Client: The site is a mostly helical surface where leucine, cysteine and aromatic rings lie among glutamates, lysines and arginines. How does a binder cover the greasy parts while accommodating the charges? The target is an HTH CENPB-type domain-containing protein from Glomeromycetes, and the binder is an 83-residue miniprotein.

Target sequence: MSTNIISESKRIIPEIKTLLECMFHTGIANPRQKMSAQEMREELLLRESRGEINIDDIPKESTIANWITTFSRKWKQSMALRNIEEAEKE

Starting binder: SKFIIRVLKDILRKQKGIKESRIRTIKKYIKEEDLDELYKYLIKAIKEEKGKNPFLVPMALAIARLHYGEEAADELSNAVYNN

The two are predicted to dock like this:
């Protein structure tokens, strides 16, 4: 799809960001439930079918994949710093 | 709003590792829809556990983002993930 003359790409709206964060943290707590970008998008579509969110707000799979990579990196950095802090105190 | 309450209930249903006394307190604030008090409680709980429980953070982020706004969510995210 060409978008060169169409408006800027849409940002991920706050409701969708919140859902993505929830799904990400579920995978942190339970690796067997860790979700791929495709699985996260399928969950968003399921919620859309229930009327919880709008289809127009659901990001492309590639957008979710990029989000996971970025968020996962930030989370791992935070955990590493926390573990170093704990080791220094003990 | 109804969406944030639904999200909080969903997180609480899937959670693991949160102490029962915290679960009771969180459920009380959700029932009262007192998001300001719930947020304060969650921030205190995250600090007390040094962010180790992965389910307290997304609840706090949901309230920050949907109730207070994106700037509050960014500040919390920076405090949790860059600390």
């Amino acid at each position: 799809m060409s978008t060169n003359i169409i408006s800027e790409s849409k940002r991920i709206i706050p409701e969708i960001k919140t859902l993505l964060e929830c799904m990400f943290h579920t995978g942190i707590a339970n690796p067997r439930q860790k979700m791929s970008a495709q699985e996260m998008r399928e969950e968003l579509l399921l919620r859309e079918s229930r009327g919880e969110i709008n289809i127009d707000d659901i990001p492309k799979e590639s957008t979710i994949a990029n989000w996971i990579t970025t968020f996962s990196r930030k989370w791992k950095q935070s955990m590493a710093l926390r573990n170093i802090e704990e080791a220094e105190k003990e | 709003s109804k969406f944030i309450i639904r999200v909080l209930k969903d997180i609480l249903r899937k959670q693991k590792g949160i102490k029962e006394s915290r679960i009771r307190t969180i459920k009380k604030y959700i029932k009262e829809e007192d998001l300001d008090e719930l947020y304060k409680y969650l921030i205190k709980a995250i600090k007390e556990e040094k962010g180790k429980n992965p389910f307290l953070v997304p609840m706090a982020l949901a309230i920050a983002r949907l109730h207070y706004g994106e700037e509050a969510a960014d500040e919390l995210s920076n405090a949790v993930y860059n600390n």

Consultant: That depends on what each side chain faces. Every structure and binding effect here is computed, not measured.

Client: Each mutant is compared with the working design, meaning the best so far. What is the net effect of P54E on binding?

Consultant: None is predicted. The binder's Pro54, in helix 4, rests against the target's Ile28 and Ala29 and makes a backbone hydrogen bond to His25. Glutamate keeps Ile28 and hydrogen-bonds to Trp75 instead, while the binder's Tyr81 stops packing against His25. It looks like an even trade, and proline stays.

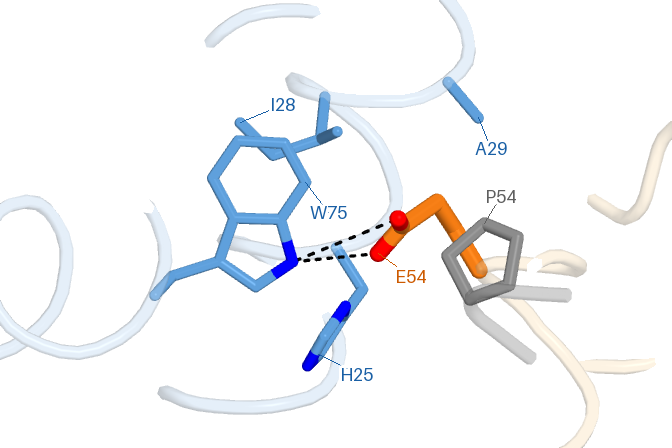
P54E near target His25, Ile28, Ala29 and Trp75, with the old side chain gray, the new one orange and target residues blue. Each close-up shows one of several predicted models, with close polar atoms joined by dashes; the description keeps to bonds found in a majority of the models.

Client: In which direction does A73Y push binding?

Consultant: Upward, in the prediction. Ala73, in binder helix 5, has no steady partner. Tyrosine reaches the target's Glu21, lying against it and forming a hydrogen bond. That apparently outweighs losing the backbone bond from binder Pro54 to His25 and the contact of binder Pro58 with Cys22. This becomes the working design.

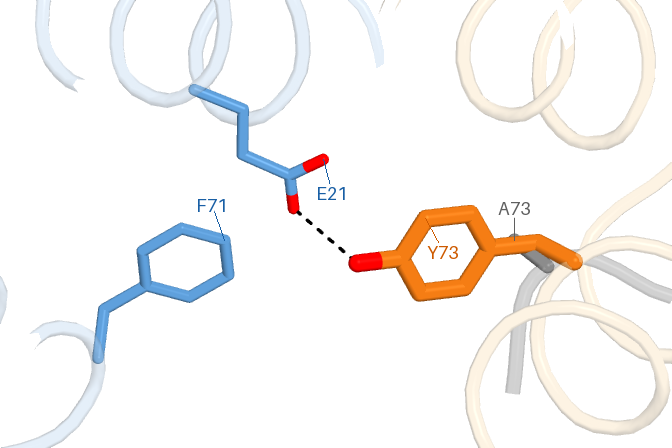
A73Y with target Glu21 and Phe71.

Client: Does the P58M/Y81F mutant retain less affinity?

Consultant: No, it is predicted to hold more, and both replacements carry forward. In helix 4, Pro58 touches the target's His25, whereas the longer methionine covers Cys22 too. In helix 5, Phe81 stays against target Trp75 and Ser78, but lacks tyrosine's hydrogen bond to His25 and its contacts with Phe71 and Lys74. Binder Pro54 also loses Ala29, and Val80 its backbone bond to Ser78. Better nonpolar coverage may explain the gain, but neither replacement can be credited alone.

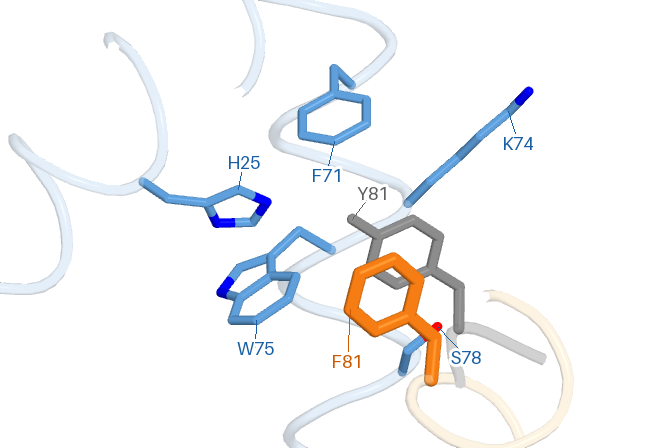
Y81F with target His25, Phe71, Lys74, Trp75 and Ser78.

Client: How's binding affected by D10E?

Consultant: Negatively, by the prediction. Asp10, in binder helix 1, forms a salt bridge with the target's Arg47. Glutamate keeps that bridge, but the binder shifts, bringing its Pro54 against target Trp75. The extra methylene may satisfy the same charge only from a less favorable position. Aspartate stays.

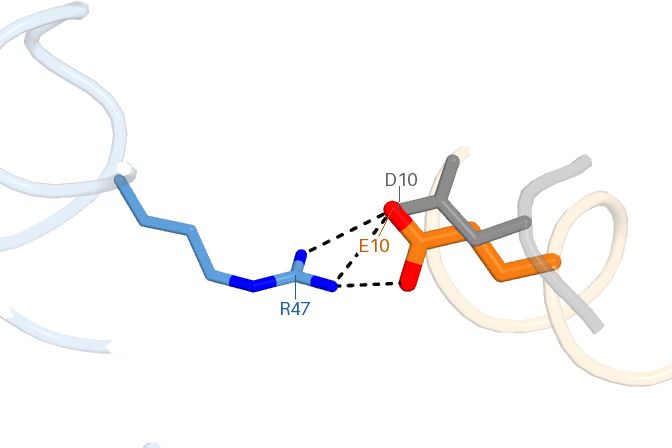
D10E with target Arg47.

Client: Is binding lower or higher after D10R?

Consultant: Much lower, as modelled. Arginine finds a salt bridge with the target's Glu43, but it also lies against Arg47, putting positive beside positive where aspartate offers attraction. Together with the glutamate result, this suggests that both charge and length matter. The mutant is dropped.

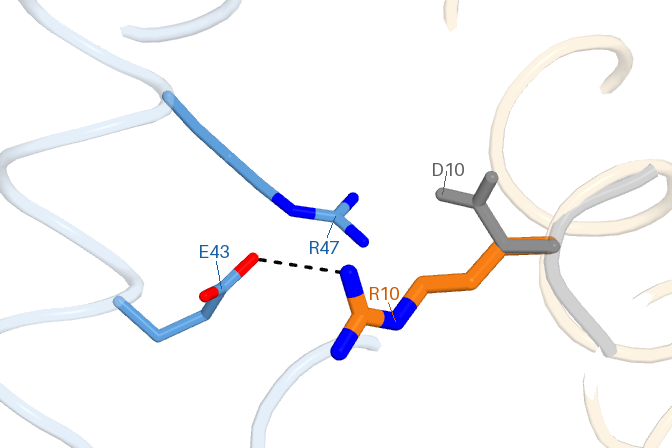
D10R with target Glu43 and Arg47.

Client: What is the net effect of F3K/G51E?

Consultant: A large predicted loss, so neither is kept. Phe3, in binder helix 1, lies against the target's Glu15 and Leu19, while the binder's loop residue Gly51 has no lasting contact. The mutant cannot be placed reliably, so its contacts are unknown. Lysine may suit the greasy patch poorly, or the loop may need glycine's flexibility; this pair cannot separate the two.

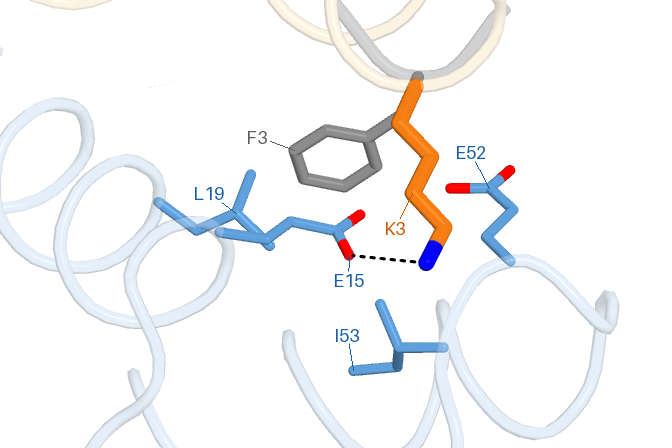
F3K with target Glu15, Leu19, Glu52 and Ile53.

Client: Which way does I11L/V80W push binding?

Consultant: Nowhere; predicted binding stays put. In helix 1, leucine meets the target's Cys22 just as Ile11 does. In helix 5, Val80 only grazes target Arg82, whereas tryptophan lies against it and His25 and makes a backbone hydrogen bond to Arg82. The binder's Lys14 also approaches target Arg47, a like charge that might offset the added contact. The working design stands.

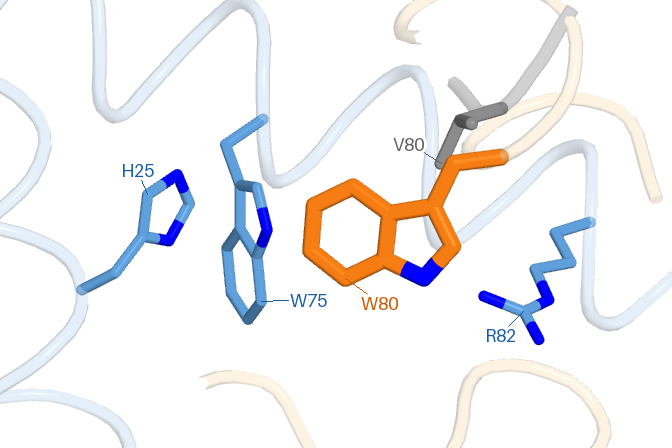
V80W with target His25, Trp75 and Arg82.

Client: Does the R6I mutant retain less affinity?

Consultant: No, its computed affinity is higher, and it becomes the working design. Arg6, in binder helix 1, lies along the target's Glu52 and forms a salt bridge with it. Isoleucine keeps only the packing, and binder Lys14 again approaches Arg47. These contacts don't explain the gain, though an exposed salt bridge can be worth little once the cost of shedding water is paid.

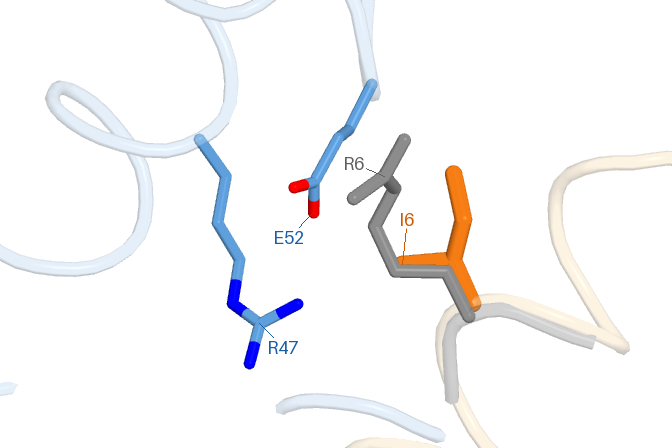
R6I with target Arg47 and Glu52.

Client: How's binding affected by A62V?

Consultant: It isn't, really, in the prediction. Ala62, in binder helix 4, just brushes the target's Thr18. Valine makes fuller contact, and the binder's Lys50 gains a backbone hydrogen bond to target Arg82. There seems to be room for a branched side chain but no reward, so alanine stays.

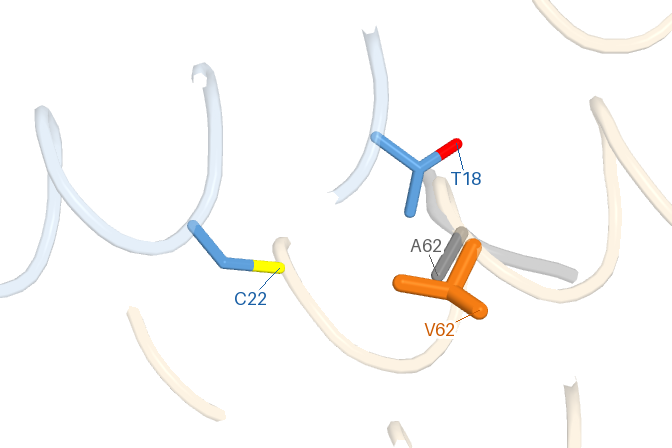
A62V with target Thr18 and Cys22.

Client: Is binding lower or higher after F3M?

Consultant: Far lower, as computed. The binder's Phe3 covers target Glu15, Leu19 and Ile53; methionine keeps the first two but exchanges Ile53 for Glu52. New contacts elsewhere, from binder Val7 to Thr18, Pro54 to Trp75 and Glu70 to Lys17, do not compensate. A flexible chain probably fills this patch less well than a broad, rigid ring. Phenylalanine stays.

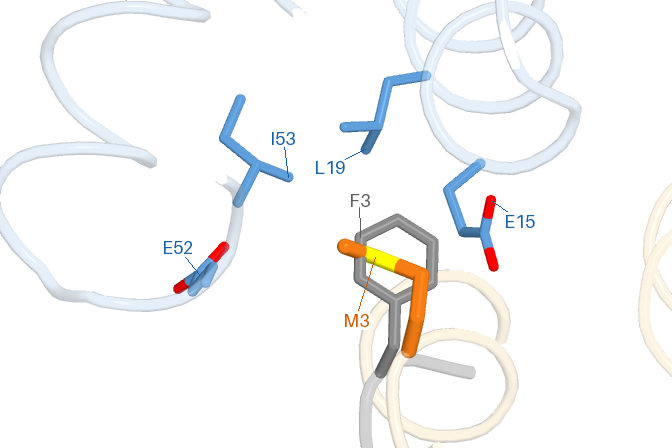
F3M with target Glu15, Leu19, Glu52 and Ile53.

Client: What is the net effect of M58H/Y73M?

Consultant: A heavy predicted loss, with no trustworthy arrangement of the complex. The binder gives up Met58, which covers the target's Cys22 and His25, and Tyr73, which hydrogen-bonds to Glu21. Histidine is more polar than methionine, and methionine has no hydroxyl to offer, so either could be responsible. Both are discarded.

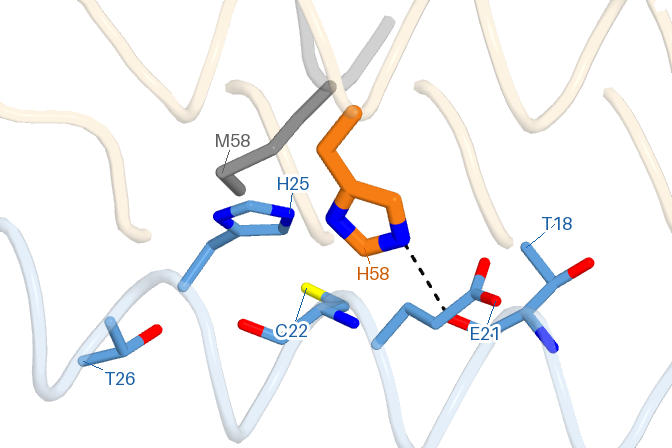
M58H with target Thr18, Glu21, Cys22, His25 and Thr26.

Client: In which direction does R65A/N83Q push binding?

Consultant: Sharply downward in the prediction, and the mutant's placement is uncertain. Arg65, in binder helix 4, lies along the target's Pro14 and Lys17 and, despite that nearby positive charge, forms a salt bridge with Glu21. Asn83, at the binder's tail, only skims target Arg82 and Glu85. Losing arginine is the likelier cause, though it isn't isolated. Neither replacement is kept.

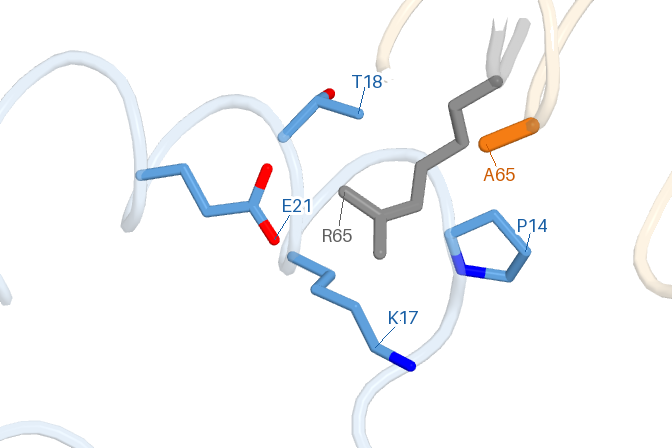
R65A with target Pro14, Lys17, Thr18 and Glu21.

Client: Does the P54I mutant retain less affinity?

Consultant: No, it is expected to hold more. The binder's Pro54 now makes only glancing contact with the target's Ala29, whereas isoleucine settles against His25. Glutamate here brought no gain in the earlier design, so nonpolar bulk against that ring may be what helps. This becomes the working design.

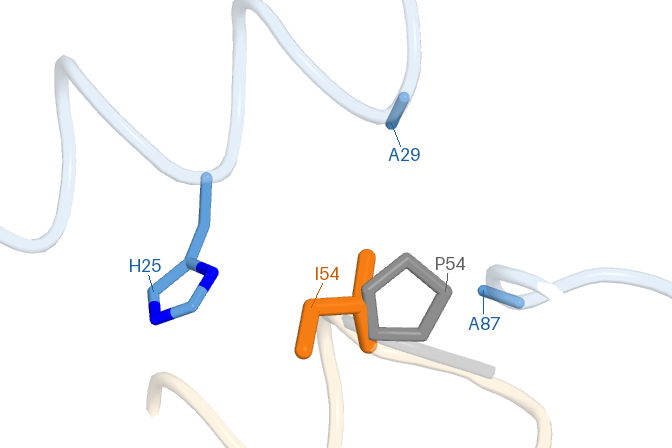
P54I with target His25, Ala29 and Ala87.

Client: How's binding affected by K16R?

Consultant: Hardly at all, as modelled. Lys16, in a binder loop, hydrogen-bonds to the target's Asn30. Arginine keeps the positive charge and rests against Asn30 without that bond, suggesting the bond itself is not crucial. Lysine stays.

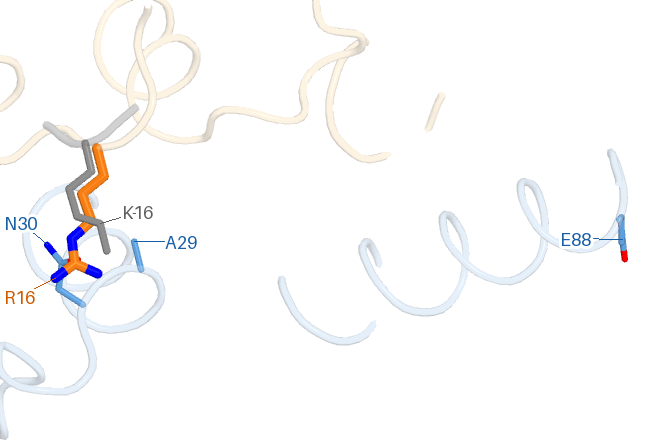
K16R with target Ala29, Asn30 and Glu88.

Client: Is binding lower or higher after F3I/N83K?

Consultant: Lower, by the prediction. Isoleucine at binder position 3 touches the target's Glu15 and Glu52 but loses Leu19 and Ile53, with binder Val7 taking up contact with Leu19. Lys83 reaches target Glu85, where asparagine has no steady partner. The loss resembles that with methionine, pointing to the missing ring, although lysine's share is unknown. The pair is dropped.

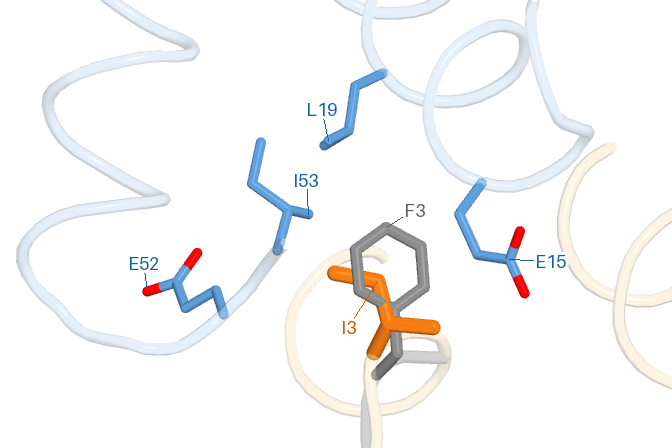
F3I with target Glu15, Leu19, Glu52 and Ile53.

Client: What is the net effect of F3S/V7Y?

Consultant: A large computed loss. Serine scarcely reaches the target's Glu15 and leaves Leu19 and Ile53. One turn along helix 1, Val7 only brushes target Thr18, Leu19 and Cys22; tyrosine lies against Glu15, Thr18 and Leu19 and hydrogen-bonds to the Glu15 backbone. Binder Phe81 also gains Trp75. A ring at position 7 apparently cannot stand in for Phe3, so the working design stands.

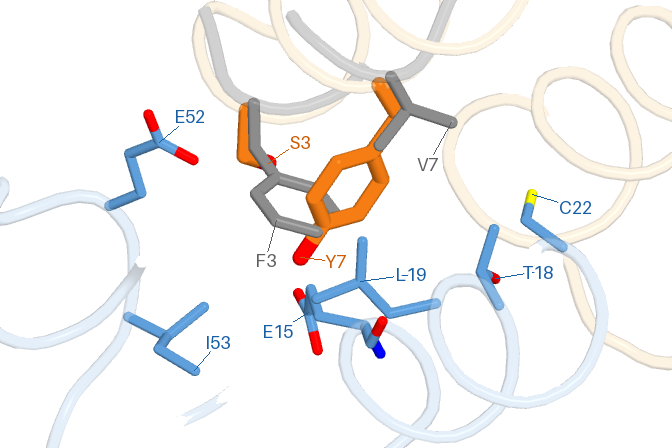
F3S/V7Y with target Glu15, Thr18, Leu19, Cys22, Glu52 and Ile53.

Client: Which way does A62T push binding?

Consultant: Neither way, in the prediction. Like valine, threonine turns alanine's light touch on the target's Thr18 into real contact, and the binder's Arg65 is no longer close to the like charge of Lys17. This position seems tolerant of small side chains, polar or not. Alanine remains.

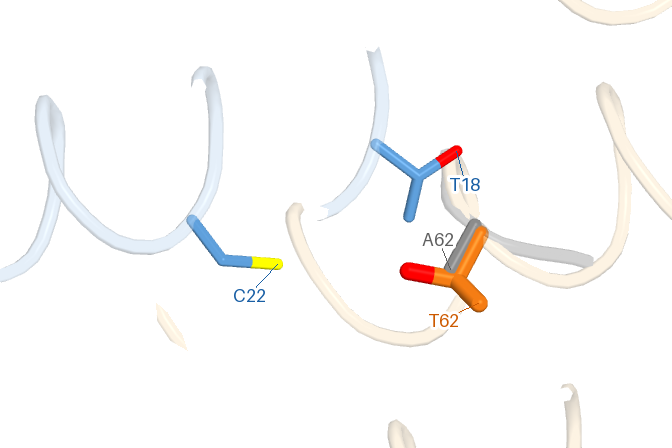
A62T with target Thr18 and Cys22.

Client: Does the F81Q mutant retain less affinity?

Consultant: No, predicted affinity is about the same. The binder's Phe81 now rests on the target's Met79. Glutamine lies against Trp75 and Ser78 instead, and binder Asn82 loses its hydrogen bond to Ser78. An aromatic ring appears dispensable here, but with nothing gained, phenylalanine stays.

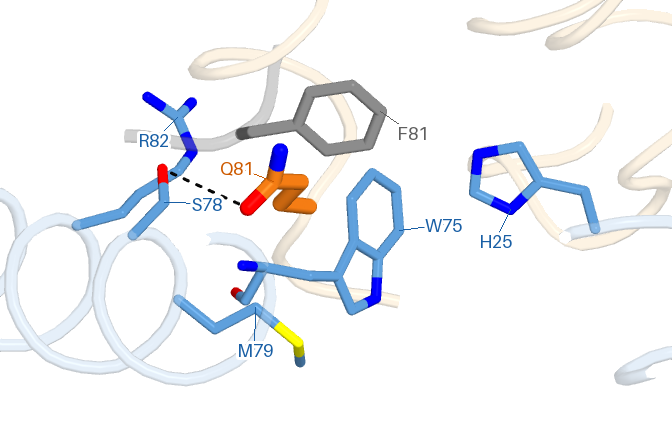
F81Q with target His25, Trp75, Ser78, Met79 and Arg82.

Client: How's binding affected by F55E?

Consultant: Negatively, as computed. Phe55, in binder helix 4, covers the target's Ala29. Glutamate finds no steady partner, and a new contact between binder Phe81 and target Trp75 does not make up for it. A charged group is probably poor cover for alanine's methyl, so the replacement is dropped.

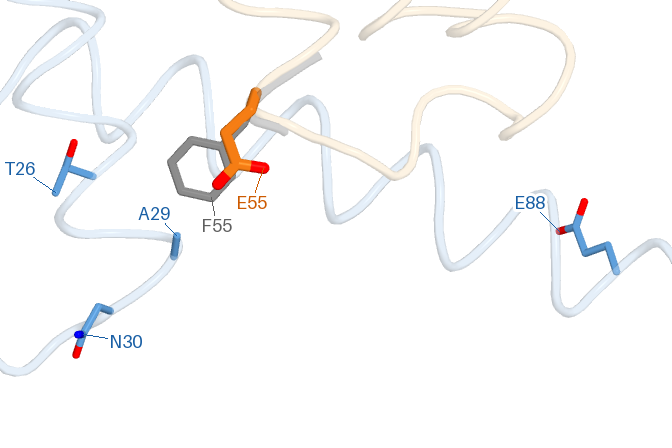
F55E with target Thr26, Ala29, Asn30 and Glu88.

Client: Which design is best overall?

Consultant: The one carrying R6I/P54I/P58M/A73Y/Y81F. It is predicted to bind far better than the start, with a confidently modelled interface.

Final binder: SKFIIIVLKDILRKQKGIKESRIRTIKKYIKEEDLDELYKYLIKAIKEEKGKNIFLVMMALAIARLHYGEEAYDELSNAVFNN

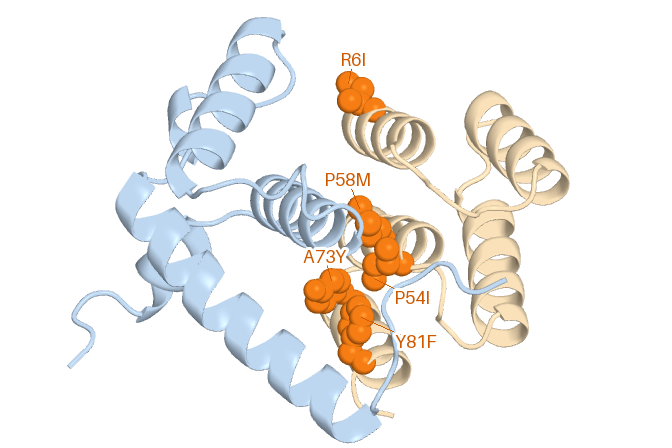
The whole final complex, with the target pale blue, the binder pale orange and side chains that differ from the start as orange spheres.

Client: So what does this target want from a binder?

Consultant: In helix 1, the predictions favor phenylalanine at position 3 over the target's Glu15, Leu19 and Ile53, isoleucine at 6 beside Glu52, and a short acid, Asp10, facing Arg47. In helix 4, they favor nonpolar cover: Ile54 against target His25 and Phe55 over Ala29. In helix 5, they favor Tyr73 hydrogen-bonding to target Glu21. The binder's Met58, over Cys22 and His25, and Arg65, bridging to Glu21, also look worth keeping, though the evidence comes from paired replacements. Binder positions 16, 62 and 81 tolerate the alternatives tried.

The predictions argue against removing the ring at position 3, lengthening Asp10 or reversing its charge, and putting an acid at 55. They also caution against adding contacts for their own sake, since several mutants gain them with no improvement in predicted binding.